Designing a nanobody against a Latilactobacillus DUF2513 protein

This site asks a binder to handle greasy and charged chemistry side by side. Its strands display methionine and isoleucine among lysine, arginine and aspartate, and a loop carries a phenylalanine, so covering hydrophobic surface risks stranding a charge. The target is a DUF2513 domain-containing protein from Latilactobacillus. All structures here, and all verdicts on whether binding rises, falls or holds, are computed rather than measured.

Target: MKLNHDCVRDVLLEIESFPLRDFPLQLADLKKTPDQYSLEDTVYSLQQLMDAGYITGTCKMDFAGNYMLIIRTITWEGNKFLDNIRNPKIWSETTTTVAKKVGNASLNILSSVASKLITSSLGL

Starting nanobody: QVQLQESGGGLVQAGGSLRLSCAASGRTSNIQQMGWFRQAPGKEREFVAAIILSDGRTYDADSVKGRFAISRDNAKNTVYLQMNSLKPEDTAVYYCAALAEVLIGGRWELEDYWGQGTQVTVSS

Predicted structure:
């Protein structure tokens, strides 16, 4: 399964849009990302965000063979990643750079590229 | 963390009906889904029906669709399997199952819990 980087960004932004009172979220609470992307891309993005430690939660196949996915928090590292990728110009440049240089990359590489683009834009 | 107790099994003639019950105890507030599986001698355990506790959605295996119905008594943390138009091939041990969140080592995990099973025998 190839990771859809735009799906990763958009699902994380959708999670951030919920007030604390609404947590934990279930997959059914996410209305935008599965509609814009496939269910498989959405679930895979959430699994990769969990594996990266950017969100906490659980993912398991339920008894009927459907995904059961519970999202509890965005972590400190997840918020840092999100702040680096929130700007559409930084994000577009990040994904373009990754596509040109390596073709596809893990979340760690995406995070590093976005961070570098931000520091370069500030003259640091 | 969750204990499940089935009841209502027994011997019934083909074409008859039975209602199985499963009472959940322990940390029942963390249960996300409950369901029924069955295992005939020499066969693998197979899915029968499930109910999502948050919204009441149900799923049935094709082999029992239209004949079996899962339901829930919210006041008692009990689920039921109404079995109608029983056939000899429905003969099996029926297991109640629950999918529940538990806190293990500071992380939330989805764990499955199983009852001891109740025998259903359908005679011709």
């Amino acid at each position: 399964m190839k990771l859809n980087h735009d799906c990763v960004r958009d699902v994380l932004l959708e999670i951030e849009s919920f007030p604390l009172r609404d947590f934990p979220l279930q997959l059914a609470d996410l209305k935008k990302t599965p509609d814009q992307y496939s269910l498989e891309d959405t679930v895979y993005s959430l699994q990769q965000l969990m594996d990266a430690g950017y969100i906490t939660g659980t993912c398991k196949m339920d008894f009927a063979g459907n995904y059961m996915l519970i999202i509890r928090t965005i972590t400190w590292e997840g918020n840092k990643f999100l702040d680096n990728i929130r700007n559409p110009k930084i994000w577009s440049e990040t994904t373009t750079t990754v596509a040109k240089k390596v073709g596809n990359a893990s979340l760690n590489i995406l995070s590093s590229v976005a961070s570098k683009l931000i520091t370069s834009s500030l003259g640091l | 963390q969750v204990q499940l107790q089935e009841s209502g099994g027994g011997l019934v003639q083909a074409g008859g009906s039975l209602r199985l019950s499963c009472a959940a105890s322990g940390r029942t507030s963390n249960i996300q889904q409950m369901g029924w599986f069955r295992q005939a001698p020499g066969k693998e355990r197979e899915f029968v029906a499930a109910i999502i506790l948050s919204d009441g959605r149900t799923y049935d295996a094709d082999s029992v669709k239209g004949r079996f119905a899962i339901s829930r008594d919210n006041a008692k943390n009990t689920v039921y399997l109404q079995m109608n138009s029983l056939k000899p091939e429905d003969t099996a041990v029926y297991y109640c199952a629950a999918l529940a969140e538990v806190l293990i080592g500071g992380r939330w995990e989805l764990e499955d819990y199983w009852g001891q099973g109740t025998q259903v025998t359908v005679s011709s």

Numbering runs sequentially along each chain, with no antibody scheme. Every swap is in the binder, and each design builds on the running best.

The first design combines Y59N and E111L, which are predicted to benefit binding. In CDR2, Asn59 lies against target Ala64 as the tyrosine did, while CDR3 position 111 only grazes target Lys60 either way. Elsewhere, binder Ser54 gains a hydrogen bond to target Gln26 and binder Glu101 meets target Thr58, so the benefit may be indirect. Both swaps carry forward.

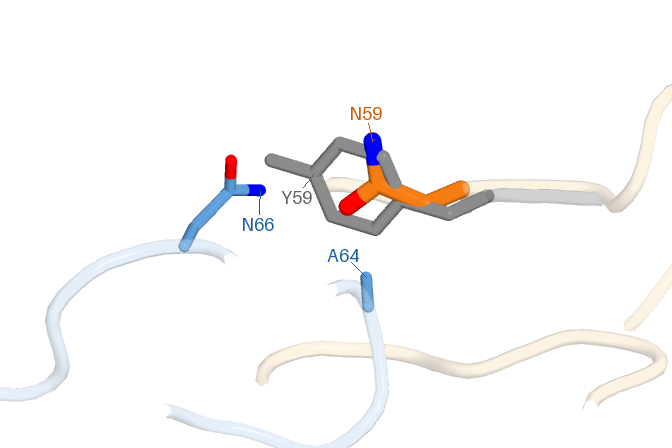
Y59N beside target Ala64 and Asn66, with the old side chain gray, the new one orange and target residues blue. These views use one predicted model apiece and draw its polar contacts as dashes; the text follows the consensus of the predictions, so the two can differ.

Once N59Y and E109T are introduced, the modelled interaction weakens. The restored tyrosine still touches target Ala64, and CDR3 position 109 remains at the fringe of target Thr58. The contacts offer no explanation, though both results so far fit a preference for Asn59. The running best stands.

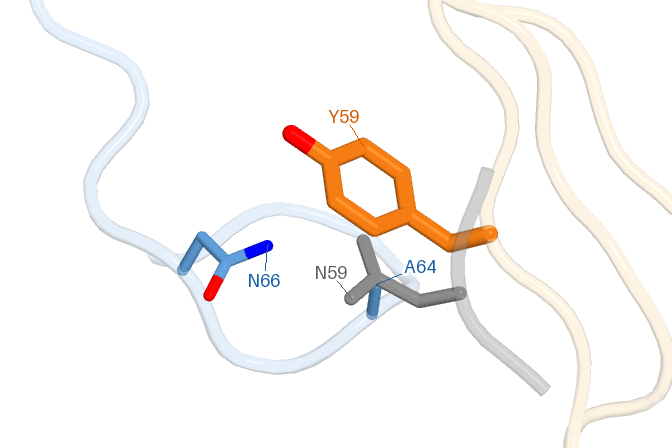
N59Y near target Ala64 and Asn66.

With I52L and L99D, the variant is expected to bind more weakly than the running best. CDR2 position 52 stays peripheral, but Leu99 in CDR3 rested on target Lys60, Asp62, Phe63 and Met68. Aspartate keeps only Phe63 and a new salt bridge to Lys60, and binder Gln32 and Gln33 lose their hydrogen bonds to target Gln26 and Asp62. A charge probably substitutes poorly for that hydrophobic cover. Neither swap is kept.

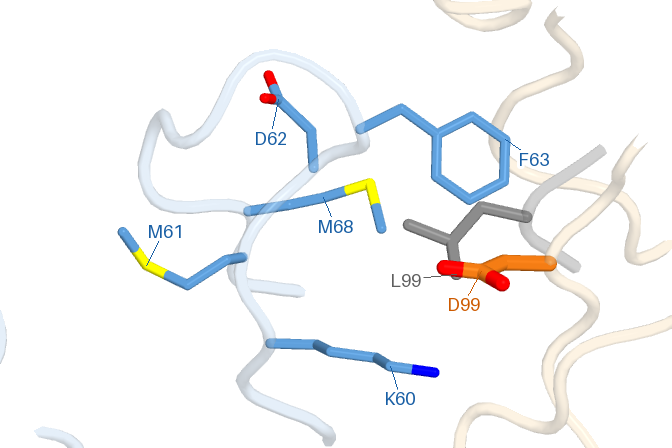
L99D among target Lys60, Asp62, Phe63 and Met68.

Predicted affinity following S54R and L111E turns out higher. In CDR2, Ser54 hydrogen-bonded to target Gln26; the longer arginine lies against that residue and reaches Asp29 on a target helix, forming a salt bridge. That is the likelier source of the gain, since position 111, glutamate again, still just skims target Lys60. Although binder Glu101 loses touch with target Thr58, this becomes the running best.

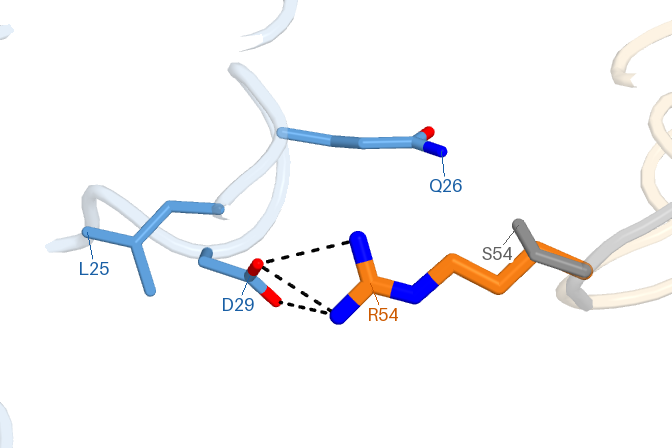
S54R alongside target Gln26 and Asp29.

Applied to this binder, Q33V and R54T are predicted to be very detrimental. Gln33 in CDR1 had packed against target Asp62 and Phe63, hydrogen-bonding to the former and to the latter's backbone. Valine's side chain cannot make such bonds, and threonine cannot replace Arg54's salt bridge. The model finds no reliable binding arrangement, so this is inference from the old contacts. Both swaps are dropped.

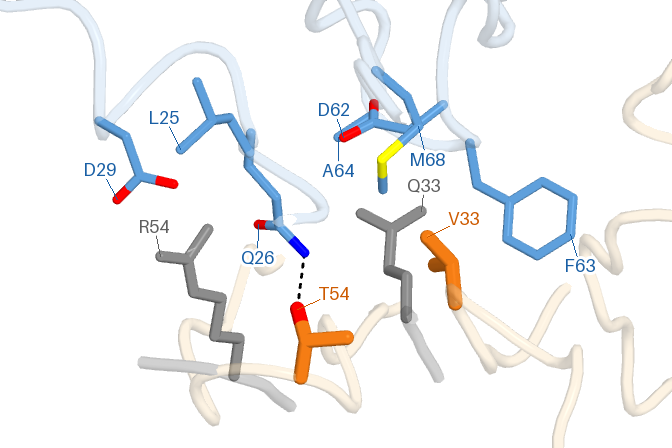
Q33V and R54T, with target Gln26, Asp29, Asp62 and Phe63.

After N59Y and L110Q go in, the computed interaction weakens. Leu110 in CDR3 covered target Thr58, Lys60, Met68 and Ile70. Glutamine gives up Ile70 but hydrogen-bonds to Thr58 and the backbones of Lys60 and Met68. Tyr59 still touches target Ala64, and has appeared in a setback before, so the glutamine need not be responsible. The running best holds.

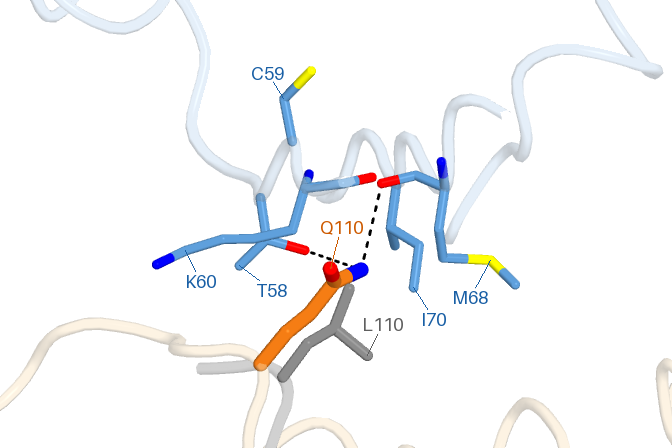
L110Q facing target Thr58, Lys60, Met68 and Ile70.

Set against the running best, the E109T and D112W variant is predicted to bind far more weakly. Position 109 stays marginal. Asp112 in CDR3 paired with target Lys60 and touched Phe63, and tryptophan retains only the Phe63 contact. Losing the lysine's countercharge while adding bulk is the plausible cost. The pair is discarded.

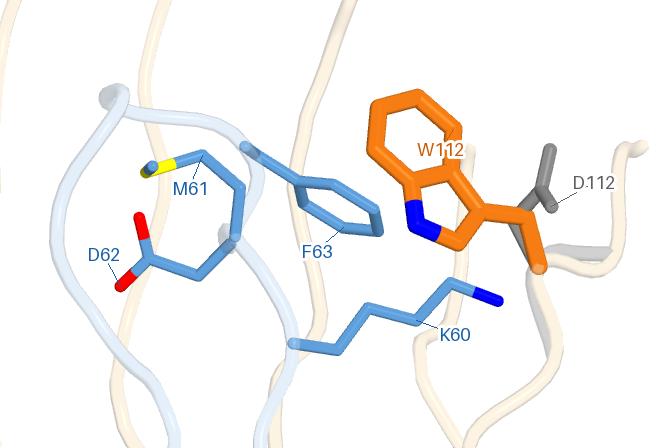
D112W next to target Lys60 and Phe63.

Modelled affinity with Q32K and G35T comes out much lower. Both are in CDR1. Lys32 keeps glutamine's contacts with target Met68 and Ile70, but loses the hydrogen bond to Gln26 and brings a positive charge near target Arg72. Thr35 presses on target Phe63, which glycine scarcely reached. Repulsion, crowding or both could be responsible, and neither swap stays.

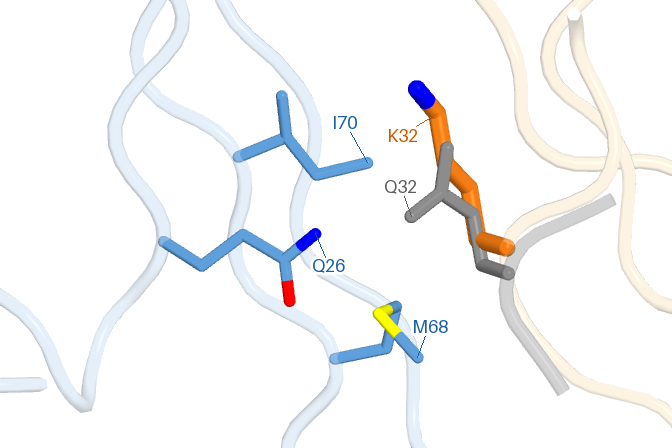
Q32K with target Gln26, Met68 and Ile70.

A98L with L110D is predicted to harm binding severely. CDR3 position 98 hardly reaches target Phe63 before or after. Asp110 still touches target Lys60, but loses leucine's backbone hydrogen bond to it and the packing on Thr58, Met68 and Ile70. A short, charged side chain seems unable to cover these strands. The running best is unchanged.

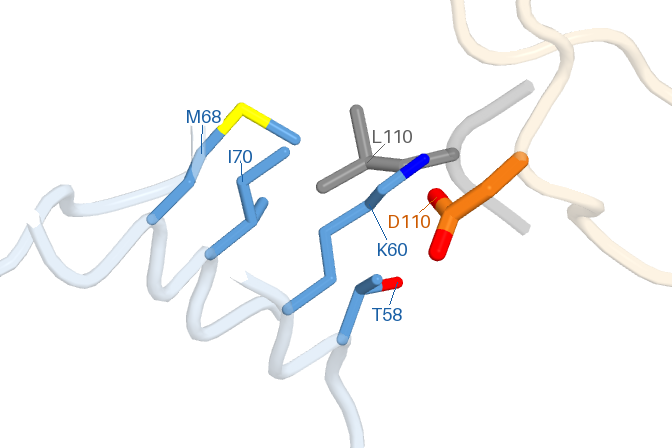
L110D opposite target Thr58, Lys60, Met68 and Ile70.

Once Q33Y and G35S are made, the predicted interaction weakens sharply, leaving no trustworthy complex to inspect. Tyrosine presumably cannot reproduce Gln33's hydrogen bonds to target Asp62 and the Phe63 backbone, and serine adds a side chain where glycine left room beside Phe63. Both are set aside.

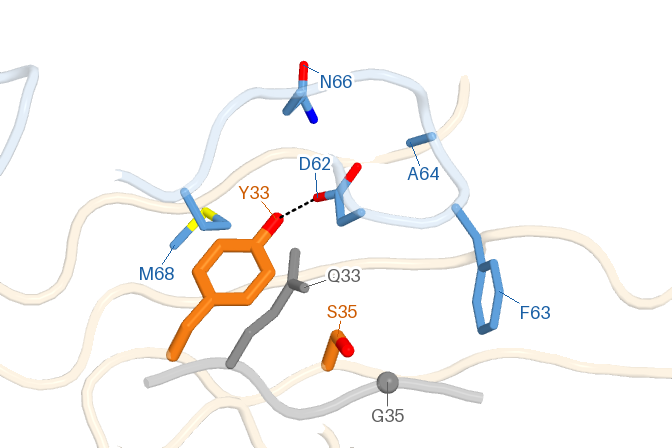
Q33Y and G35S around target Asp62, Phe63 and Ala64.

Next, G35F plus L110T versus the running best: the variant is expected to bind much more weakly. Again the model cannot place the binder with confidence. A ring at position 35 may occupy space target Phe63 needs, while threonine may be too short to span target Thr58, Lys60, Met68 and Ile70 as Leu110 did. Neither carries forward.

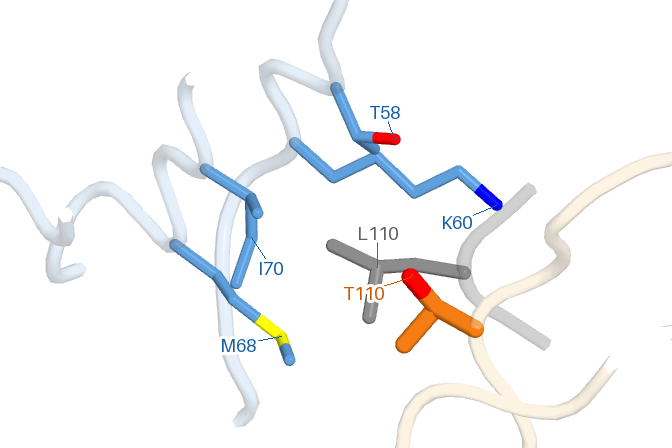
L110T with target Thr58, Lys60, Met68 and Ile70.

Computed affinity following A97L and E101G is far lower. In CDR3, position 97 touches target Phe63 as either alanine or leucine. Glu101, however, lay on target Ile70 and formed a salt bridge with Arg72, whereas glycine makes no lasting contact. That loss is the likely cause, and the running best stays.

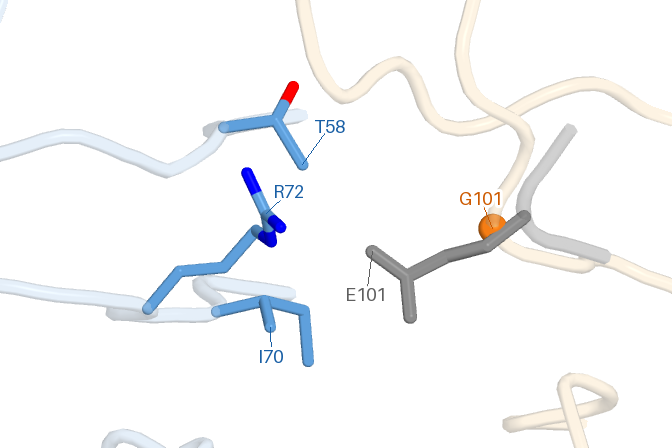
E101G near target Thr58, Ile70 and Arg72.

Applied together, E101R and D112S are predicted to be strongly detrimental. Arg101 still meets target Ile70 and Ser112 still meets Phe63, but the salt bridges to target Arg72 and Lys60 are gone. Binder Arg107 now sits near target Arg72, and binder Arg54 near target Lys31, putting like charges together. This basic patch appears to need acidic partners, and the design is dropped.

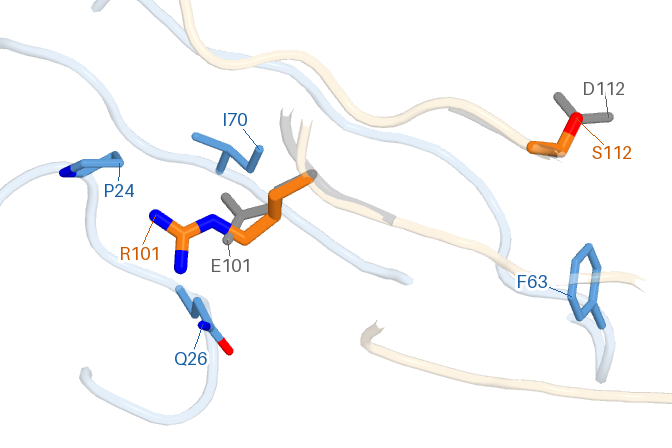
E101R and D112S with target Pro24, Gln26, Phe63 and Ile70, the old binder laid onto the new pose.

With R54Y and E109D introduced, the modelled interaction persists about unaltered. Tyr54 packs against target Gln26 and Asp29, replacing the salt bridge to Asp29 with a hydrogen bond, while Asp109 remains at the edge of target Thr58. Reaching Asp29 with a polar tip may matter more than charge. The running best keeps Arg54 and Glu109.

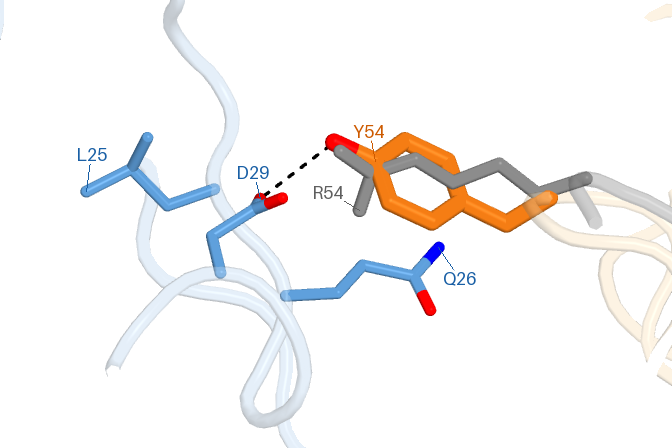
R54Y beside target Gln26 and Asp29.

Compared with the running best, the Q32L and L110Q variant is predicted to bind tighter. Leu32 gives up the hydrogen bond to target Gln26 but keeps Met68 and Ile70, nonpolar neighbors that suit it. Gln110 leaves Ile70 and loses leucine's backbone bond to Lys60, but hydrogen-bonds to target Thr58 and the Met68 backbone. Binder Glu101 also bonds to Thr58. The swaps may be complementary, one supplying hydrophobic cover and the other polar contacts, though neither is tested alone. Both carry forward.

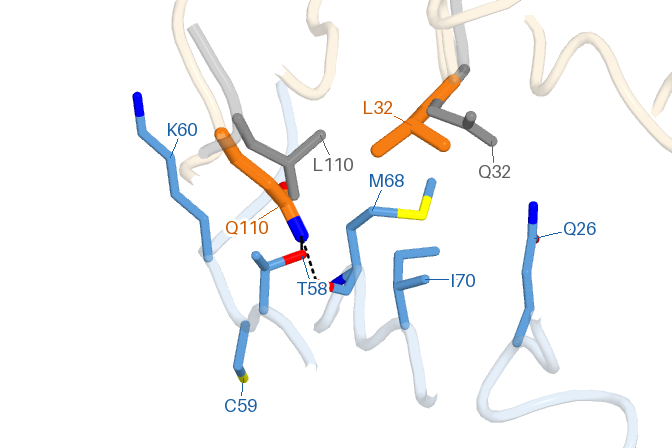
Q32L and L110Q with target Gln26, Thr58, Lys60, Met68 and Ile70.

Expected affinity after Q110L and D112T turns out lower. Leu110 recovers its backbone bond to target Lys60, but the hydrogen bonds to Thr58 and the Met68 backbone disappear. Thr112 touches target Phe63 instead of pairing with Lys60. Either polar loss could account for the decline, so the running best stands.

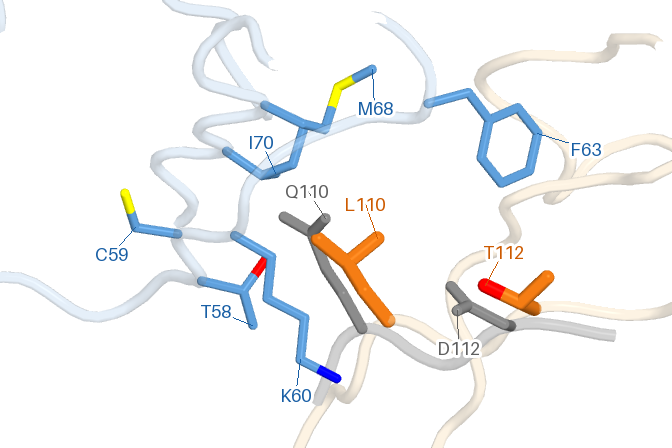
Q110L and D112T near target Thr58, Lys60, Phe63 and Met68.

R54T with E109D is predicted to be detrimental. Thr54 hydrogen-bonds to target Gln26, as serine once did, but no longer reaches Asp29. Asp109 again only brushes target Thr58 and was tolerated alongside Tyr54, which points to the shortened side chain at 54. Neither is kept.

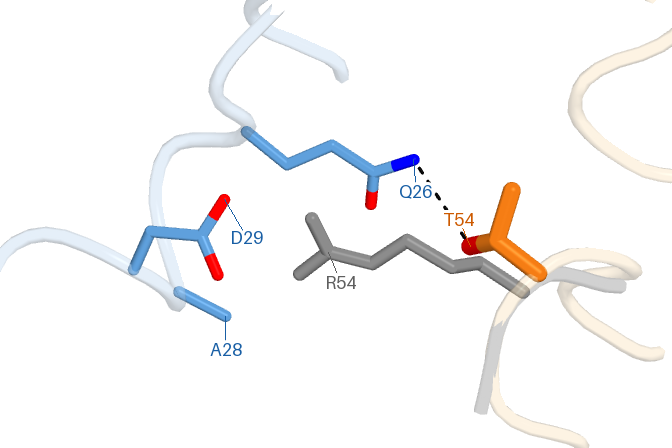
R54T with target Gln26, Ala28 and Asp29.

Once A97L and E109T are introduced, the computed interaction stays about the same. Leu97 contacts target Phe63 as alanine did, and Thr109 remains peripheral to target Thr58. Their tolerance here suggests that E101G and D112W drove the large losses these swaps accompanied earlier. The running best is retained.

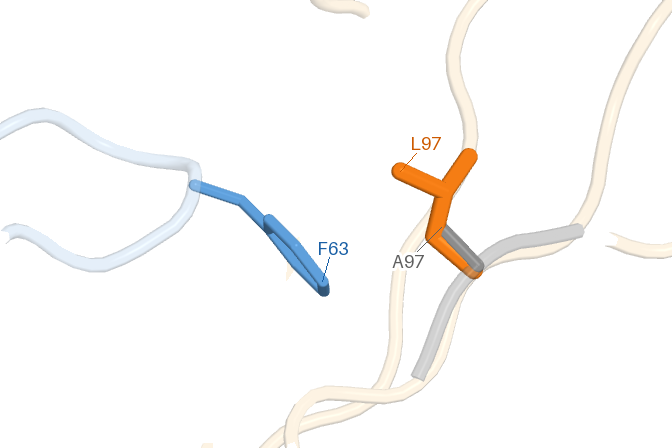
A97L next to target Phe63.

The best design overall carries Q32L, S54R, Y59N and L110Q. It is predicted to bind far better than the start, with a confidently modelled interface.

Final nanobody: QVQLQESGGGLVQAGGSLRLSCAASGRTSNILQMGWFRQAPGKEREFVAAIILRDGRTNDADSVKGRFAISRDNAKNTVYLQMNSLKPEDTAVYYCAALAEVLIGGRWEQEDYWGQGTQVTVSS

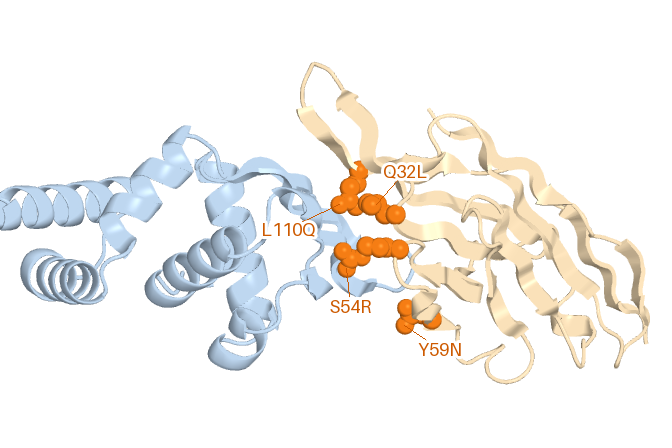
The final complex, with the target pale blue, the binder pale orange and side chains that differ from the start as orange spheres.

The predictions favor surrounding target Phe63 with binder framework residues Phe37 and Phe47, a small or aliphatic residue at 97, and Leu99, with Gln33 hydrogen-bonding to that target loop. They favor acids at binder 101 and 112, opposite target Arg72 and Lys60, with binder Trp108 also resting on Arg72. Over the target's strands, the preferred pairing is hydrophobic Leu32 with a long, neutral, hydrogen-bonding Gln110. Binder 54 does best with a side chain that reaches target Asp29, either arginine or tyrosine, and asparagine is preferred to tyrosine at 59 for reasons the contacts leave unclear. Binder 109 and 111 contribute little direct contact.

Because swaps came in pairs, individual assignments remain inferences. With that caution, the predictions argue against replacing Gln33, enlarging Gly35, putting aspartate at 99 or a short polar residue at 110, removing the acids at 101 and 112, or bringing positive charge near target Arg72.